Design review of a minibinder against a Parapedobacter DUF4292 protein

A tyrosine on a strand lined with isoleucine and valine marks the binding site of this target, a DUF4292 domain-containing protein from Parapedobacter. The site also takes in neighbouring strands, loops and leucine-rich helices. Every structure and binding outcome here is computed, and none has been measured.

Target sequence: MEKRVSRAERLNILSNIAQHQLHYVTFSGRAKSSIVINKDSYDVTANVRIEHSKAIWISITALMGIEVGRVLITPDSIKIINRLQSEYIQKPFEYLHNFTSDELDFSSLQHLLVGNVIGKENEEDTEVFKSDGGYLLRGDSNNLLYVAALDADYRTMQTSVDESRRGQRLRAFYSDYRKAVGYDFPHHVKISITAQNLDLRSDMNYSRVVYNEEVEMPFSVPSRYKEIQ

Starting binder, 76 residues: GVGFFAFIFLPFLVLSASAEAEPSEEELKFLQKFIEKAKERAGDDESDEEVEKKAKKFFLAFLRAAKQLKKVIDSN

Modelled complex:
Amino acid sequence: MEKRVSRAERLNILSNIAQHQLHYVTFSGRAKSSIVINKDSYDVTANVRIEHSKAIWISITALMGIEVGRVLITPDSIKIINRLQSEYIQKPFEYLHNFTSDELDFSSLQHLLVGNVIGKENEEDTEVFKSDGGYLLRGDSNNLLYVAALDADYRTMQTSVDESRRGQRLRAFYSDYRKAVGYDFPHHVKISITAQNLDLRSDMNYSRVVYNEEVEMPFSVPSRYKEIQ
Amino acid sequence: GVGFFAFIFLPFLVLSASAEAEPSEEELKFLQKFIEKAKERAGDDESDEEVEKKAKKFFLAFLRAAKQLKKVIDSN
């Protein structure tokens, strides 16, 4: 049973959580991923590169190291290349707000990918609880219910986001924490997304993680590719 | 919210994909190109037959998943 903490205890726990979040200028990781969409599954390797607050770059490769897709996300835009069908998408970032709450933004995505709590932990309305062996954060605003479960070392074990207006749920599970450059990083990341007629799961296992080295984020669309509107 | 993350994890948004279960002629052409590329990159210890089977399995699974995701996006 979770127990609400005092106001002084809340501030102390939130401060410790903030100190234990991953702080980086750049991140580069390589993960093998099993992706399931409804009943169909396939295996890929994901190369994930993040320049903090500036860009998320993902290269998806399949068997034989063949790149099948590439994604570049910035606070301003979303660009996706589908190499299997020679197609691409280019949209302003705000395009996503047609499908979801504008309270979930580029910062939230970047935190979720590296096992940080989503940036709701500093809000005055965020509730803090002690639980068996750890801590729990809860935020409820604008039809979003956010819950983060952390262990006694302030490492994120699970993030949950429920969006009631569209009946959408996200669960992210983090495990296999190993130290890299002074911070624990979850080398096993499971993400589950449920929406009407969509059950998406991604099970990622990182083999290599590097921080604060220069990263390249090349993104060019071959001239023969078709833009999808 | 959570629909946002589904779009970003799947760079395989196939807005031009056929709604039909079986691959179109154009999709089969892309499958053959993918098979050829896989054979070019395969090591000496894998037969062309094994590489082709793996490539076909991957491409067809990807295509089915992309079509399902497209249906969800279009029904938004």

The binder's first two helices lie against hydrophobic helices and strands of the target, while its third and fourth meet the region from Leu63 to Ile66 and the strand carrying that tyrosine, Tyr42. Numbered residues are the target's unless marked as the binder's or named in a replacement. Each mutant is built on and compared with the current lead, initially the starting binder.

The mutant with valine 14 to phenylalanine and phenylalanine 30 to alanine is predicted to enhance affinity and becomes the current lead. In the second helix, the valine only grazes Asn82 and Glu87, whereas the new ring packs against Ile89. In the third, alanine gives up packing along Leu84 to Ser86. Better hydrophobic reach is a plausible reason for the gain, though neither replacement is tested alone.

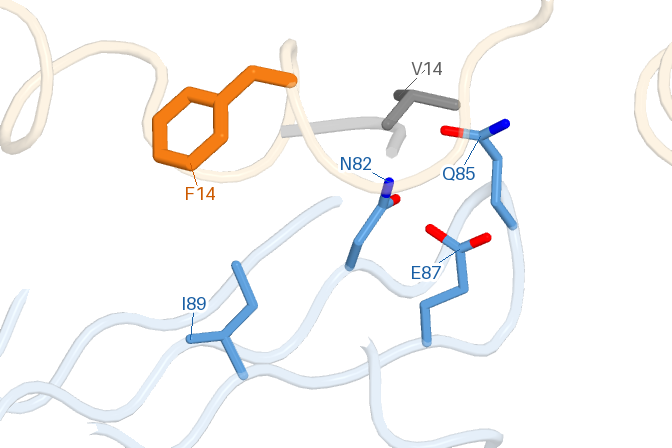
Valine 14 to phenylalanine near Asn82, Glu87 and Ile89, with the old side chain gray, the new one orange and target residues blue. Each close-up shows one of several predicted models, with close polar atoms joined by dashes; the text goes by what most predictions agree on, which may be fewer bonds.

With isoleucine 8 to tyrosine and alanine 61 to aspartate, the binder performs worse than the current lead in the prediction. The isoleucine lightly touches Ile58 and Leu109, while tyrosine finds no steady partner. The aspartate brings a negative charge near Asp40. The pose shifts, and binder Phe5 leaves Leu112 and Leu170, so crowding or repulsion could be responsible.

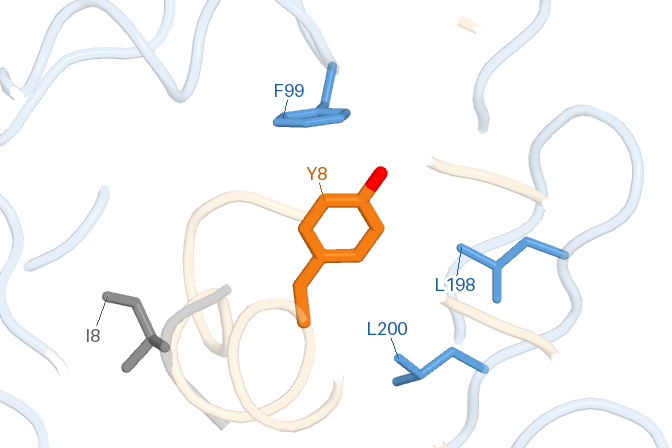
Isoleucine 8 to tyrosine near Phe99, Leu198 and Leu200, with the old binder laid onto the new pose.

Next come leucine 15 to aspartate and arginine 41 to phenylalanine, giving a binder modelled as looser than the current lead. Aspartate loses the leucine's packing on Asn82 and sits close to Glu87, a like charge. At the end of the third helix, phenylalanine still covers Met64 and Ile66 but cannot make the arginine's hydrogen bond to the Gly65 backbone.

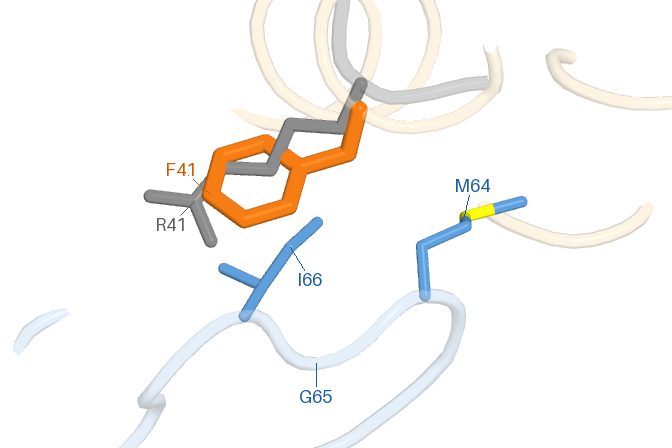
Arginine 41 to phenylalanine beside Met64, Gly65 and Ile66.

After leucine 13 to lysine, phenylalanine 14 to isoleucine, glutamate 27 to threonine and lysine 33 to leucine, the binder is expected to bind far more loosely. The isoleucine still reaches Ile89 and adds Ile80, and the two third-helix replacements make little contact. Lysine puts a charge near hydrophobic Phe99, and binder Phe7 moves off Ile78 and Leu96. Either may contribute, but the contacts do not explain so large a drop.

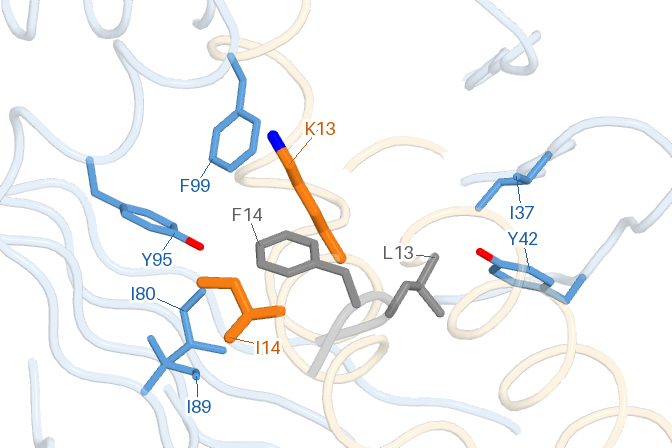
Phenylalanine 14 to isoleucine and leucine 13 to lysine, with Tyr42, Ile80, Ile89 and Phe99.

If glycine 1 to valine, alanine 6 to phenylalanine, phenylalanine 9 to valine and phenylalanine 59 to glutamate are made, predicted binding is far poorer. The terminal valine adds packing around Val161 and Leu170, while binder Phe5 loses Leu112 and Leu170. The ring at binder position 6 finds no partner, and position 9 trades Met204 for Ile35. Glutamate abandons the old ring's packing on Leu84, a likely cost beside a hydrophobic side chain.

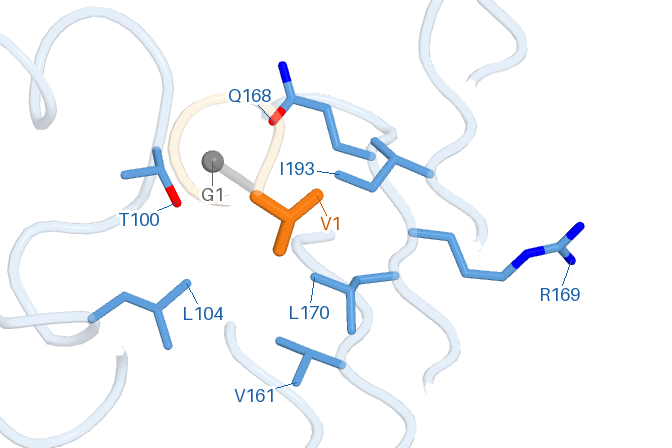
Glycine 1 to valine near Thr100, Val161, Gln168 and Leu170, with the old binder laid onto the new pose.

The mutant combining phenylalanine 5 to methionine, isoleucine 8 to valine, phenylalanine 12 to glutamine and leucine 15 to tyrosine is predicted to preserve affinity and is not carried forward. Methionine leaves the patch around Leu109 and Leu112 for Leu200, and valine makes only light contact. Glutamine hydrogen-bonds to Tyr42, and tyrosine to Asn82 and the Val68 backbone. These polar gains may offset the lost packing.

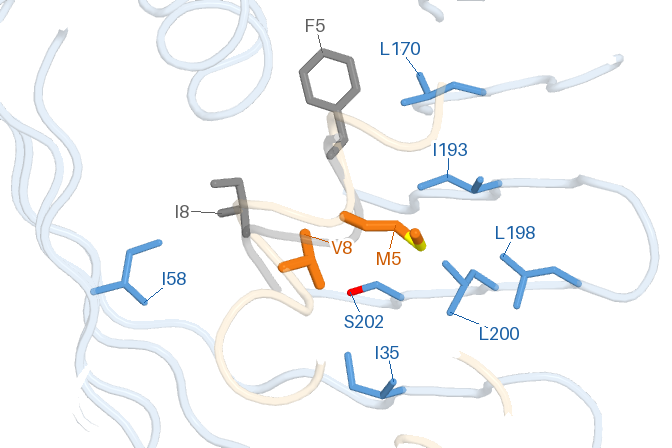
Phenylalanine 5 to methionine and isoleucine 8 to valine, with Ile35, Ile58, Leu170 and Leu200.

Against the target, the mutant with phenylalanine 9 to threonine and phenylalanine 58 to leucine is computed to perform worse than the current lead. Threonine exchanges Met204 for Ile37 and Leu200. In the fourth helix, the phenylalanine spans Tyr42, Val44, Ala62, Leu63 and Val68, but leucine retains only Tyr42 and Leu63, which suggests it underfills this broad pocket.

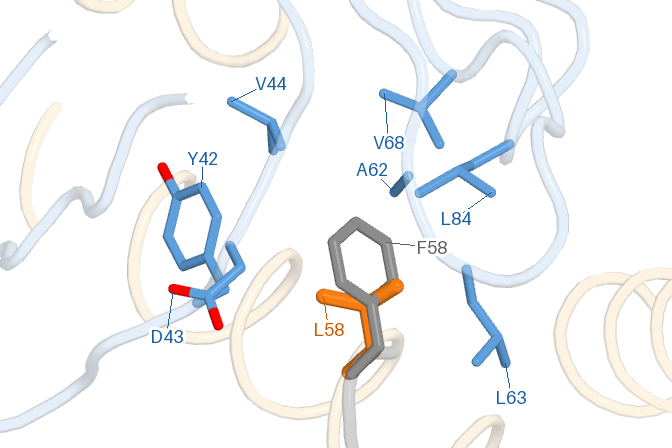
Phenylalanine 58 to leucine among Tyr42, Val44, Ala62, Leu63 and Val68.

The next mutant carries alanine 30 to glycine and phenylalanine 34 to leucine, and the prediction is a looser binder. Leucine keeps the ring's partners, Leu63, Ile66 and Leu84, and glycine brushes Leu84 as alanine does. Binder Val51 loses Met64, but the contacts offer little else. Glycine may weaken the third helix, or leucine may cover the patch less fully.

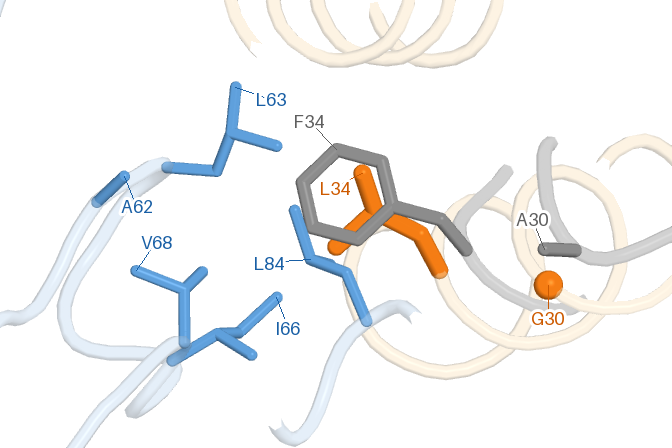
Phenylalanine 34 to leucine and alanine 30 to glycine near Leu63, Ile66 and Leu84.

After valine 2 to lysine, phenylalanine 4 to alanine, alanine 30 to asparagine and arginine 64 to lysine, the binder is expected to bind more loosely. The lysine at the terminus barely reaches Thr100, alanine forfeits the ring's packing on Leu104 and Leu109, and the pose shifts. In the fourth helix, the shorter lysine loses the salt bridge to Asp40. Asparagine's new hydrogen bonds to Ser86 and the Leu84 backbone apparently do not compensate.

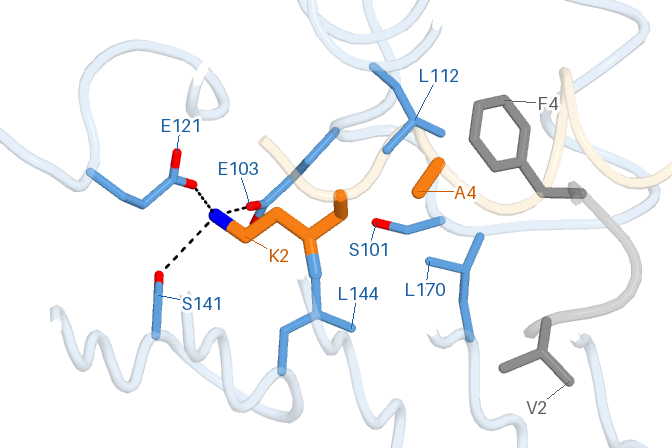
Phenylalanine 4 to alanine and valine 2 to lysine near Ser101, Glu103 and Leu112, with the old binder laid onto the new pose.

If arginine 41 to glutamine and phenylalanine 58 to methionine are made, modelled binding is poorer. Glutamine loses the bond to Gly65 and only skims Met64 and Ile66. Methionine holds Ala62 and Leu63 but not Tyr42, Val44 or Val68. Like leucine, it seems to cover less of this pocket than a ring does.

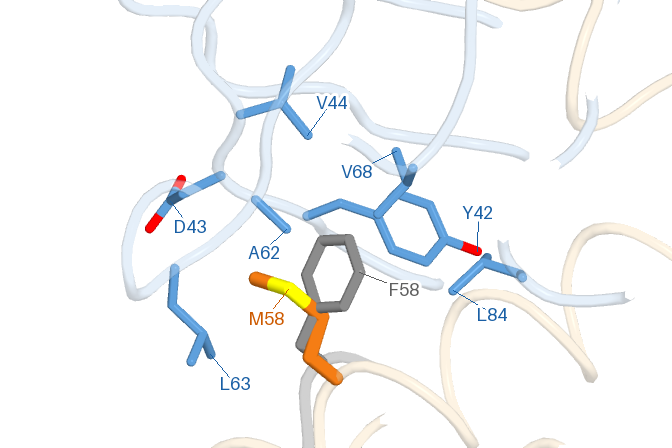
Phenylalanine 58 to methionine among Tyr42, Val44, Ala62, Leu63 and Val68.

The mutant with glutamate 27 to tyrosine and arginine 41 to phenylalanine is predicted to lower affinity sharply. Tyrosine, like glutamate, hardly engages Gln85. The bond to Gly65 is again lost, and binder Phe34 and Phe58 both leave Leu63. The earlier mutant with this same phenylalanine falls less far, so the accompanying replacement appears to matter too.

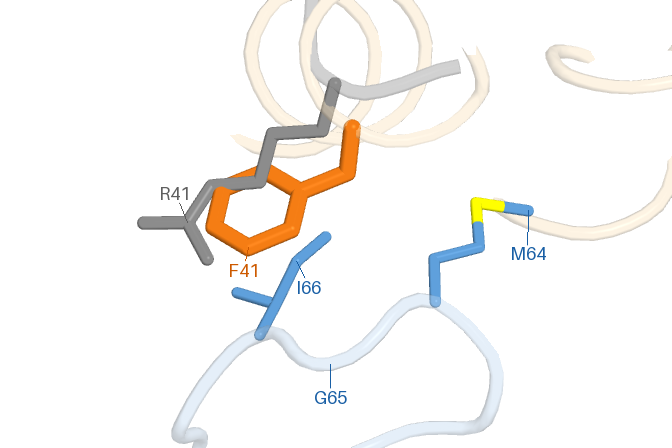
Arginine 41 to phenylalanine with Met64, Gly65 and Ile66.

With phenylalanine 12 to valine and leucine 13 to alanine, the binder performs on par with the current lead in the prediction, and the lead is unchanged. Valine packs on Asn82 as the ring does, and neither leucine nor alanine has a steady partner. Bulk at these second-helix positions seems dispensable in this design.

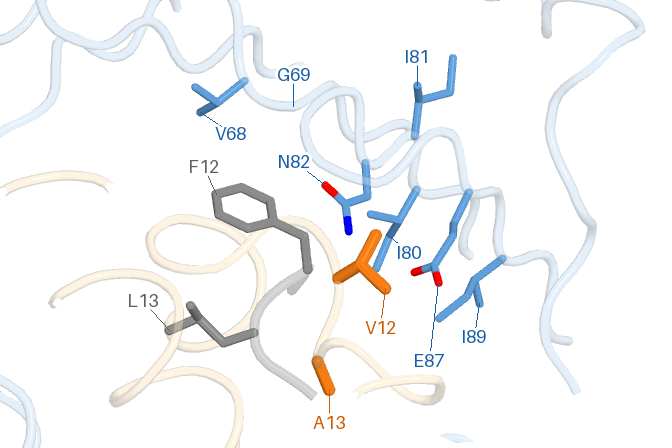
Phenylalanine 12 to valine and leucine 13 to alanine near Ile80, Asn82 and Ile89.

Next are alanine 38 to glycine and arginine 64 to methionine, which yield a binder computed to be looser than the current lead. Glycine removes a methyl group lying near Leu63 and may make the third helix more flexible. Methionine still rests against Asp40 but has no charge with which to form the salt bridge.

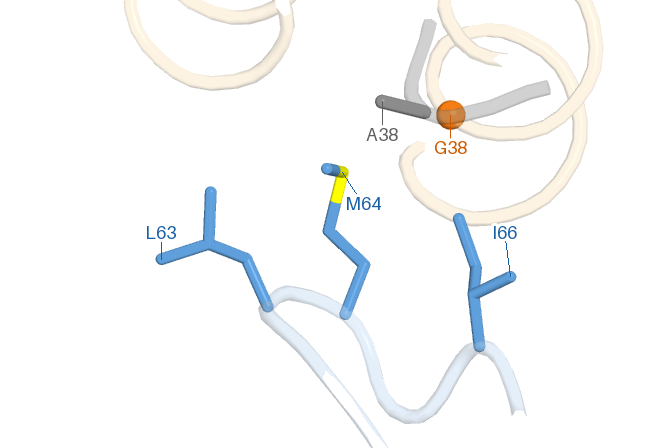
Alanine 38 to glycine beside Leu63, Met64 and Ile66.

After phenylalanine 4 to isoleucine and leucine 10 to asparagine, the binder is expected to bind more tightly, and it becomes the current lead. Isoleucine keeps Leu104 and trades Leu109 for Leu96 and Thr100, remaining far more engaged than alanine at this position. In the loop after the first helix, asparagine exchanges packing on Ile37 and Tyr42 for a hydrogen bond to Tyr42. Binder Phe5 also gains Ser108 and binder Phe14 gains Ile80, suggesting that both helices seat better.

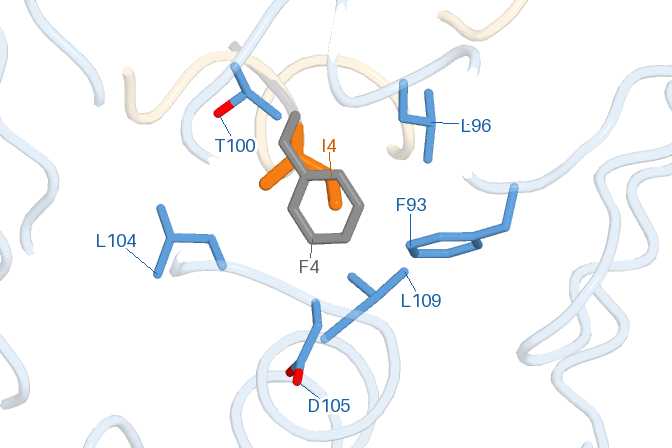
Phenylalanine 4 to isoleucine among Phe93, Leu96, Thr100, Leu104 and Leu109.

If isoleucine 8 to leucine, leucine 13 to phenylalanine, alanine 65 to glycine and asparagine 76 to glutamine are made, predicted binding is better, and all four are carried forward. The new leucine adds Leu113 to the existing contact with Leu109, and phenylalanine reaches Phe99 where the old side chain has no steady partner. Glycine gives up packing on Ile37 and Tyr42, while the terminal glutamine settles against Arg166. Binder Gly1 gains hydrogen bonds to Ser101. Fuller hydrophobic packing may explain the gain, but no replacement is isolated.

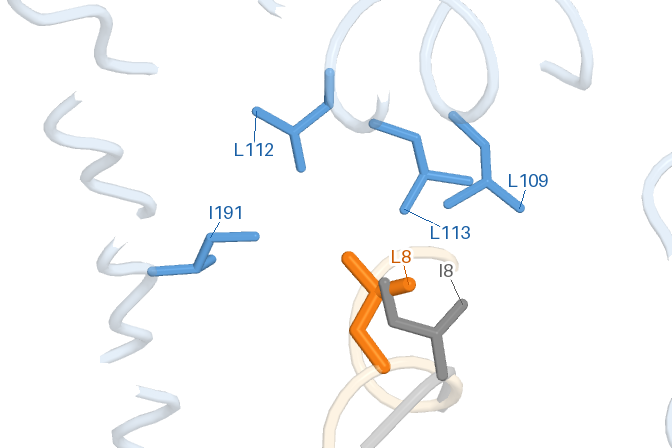
Isoleucine 8 to leucine near Leu109, Leu112, Leu113 and Ile191.

The mutant with phenylalanine 5 to leucine and glutamine 68 to tyrosine is predicted to lower affinity. Leucine keeps Leu109, Leu112 and Leu170 but loses Leu104 and Ser108. Tyrosine packs on Ile37 and Asn38 and still hydrogen-bonds to Asp40, but drops the glutamine's bond to Asn38. Backbone bonds from the binder's N-terminus to Phe99 and Ser101 also disappear. Since methionine at binder position 5 is tolerated in an earlier combination, the lost ring may not be the whole cause.

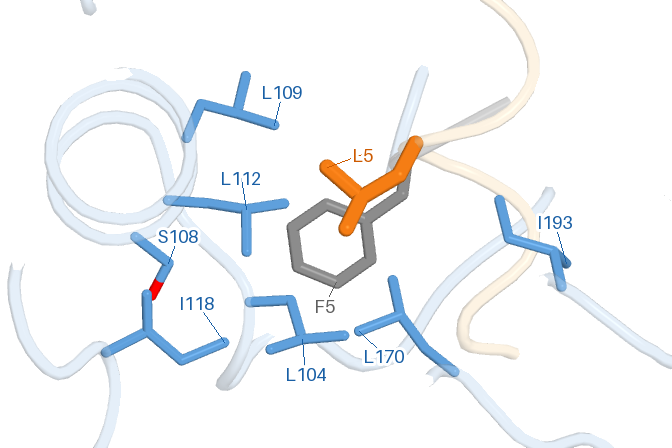
Phenylalanine 5 to leucine among Leu104, Ser108, Leu109, Leu112 and Leu170.

Against the target, the mutant with valine 2 to threonine and phenylalanine 34 to tyrosine is modelled as performing worse than the current lead. Threonine keeps only its packing on Gln168, losing Leu104, Ile193 and a backbone hydrogen bond, and the terminal bonds to Phe99 and Ser101 go too. Tyrosine loses Leu63. Each replacement introduces a hydroxyl beside hydrophobic side chains, which may be the common problem.

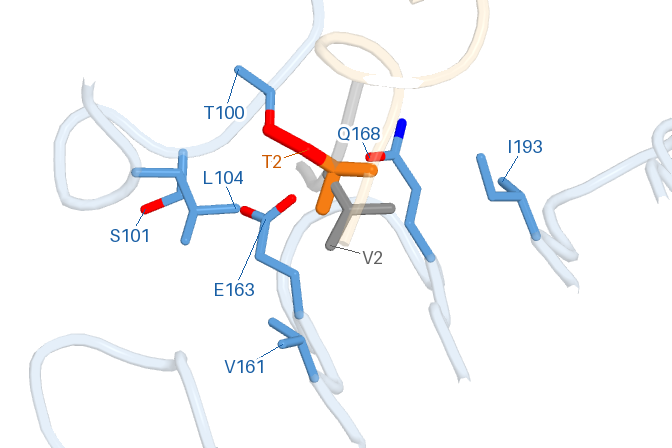
Valine 2 to threonine near Ser101, Leu104, Gln168 and Ile193.

The best design is therefore the lead that carries Ile4, Leu8, Asn10, Phe13, Phe14, Ala30, Gly65 and Gln76 as its binder replacements. It has a confidently modelled interface and is predicted to bind far better than the starting binder.

Final sequence: GVGIFAFLFNPFFFLSASAEAEPSEEELKALQKFIEKAKERAGDDESDEEVEKKAKKFFLAFLRGAKQLKKVIDSQ

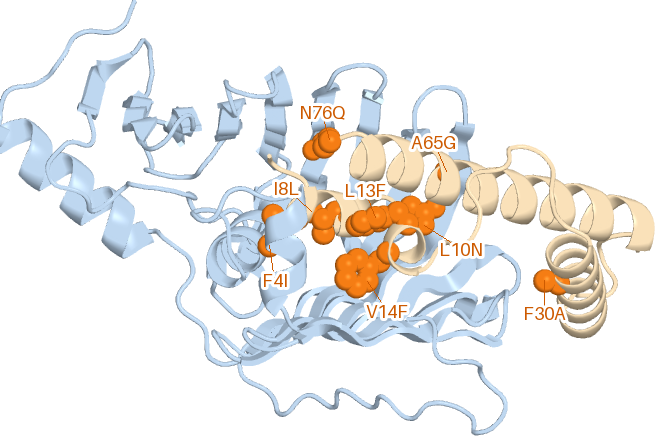
The final complex, with the target pale blue, the binder pale orange and side chains that differ from the start as orange spheres.

The predictions favor hydrophobic side chains along the binder's first two helices, with the caution that every replacement is judged alongside others. Binder Val2, Ile4, Phe5 and Leu8 cover the surface around Leu96, Leu104, Leu109, Leu112 and Leu113, while binder Phe7, Phe13 and Phe14 cover Ile78, Ile80, Ile89 and Phe99. Binder position 12 is more forgiving. On the other side of the site, the predictions favor phenylalanine at binder positions 34, 58 and 59, against Leu63, Val68, Leu84 and their neighbours.

The favored polar residues each have a specific partner: binder Asn10 with Tyr42, binder Arg41 with the Gly65 backbone, binder Arg64 with Asp40, and binder Gln68 with Asn38 and Asp40. On the computed evidence, avoid replacing either arginine, shrinking the ring at binder position 58, putting glycine in the third helix, adding acids near Asp40 or Glu87, or placing charges and hydroxyls against the hydrophobic patches.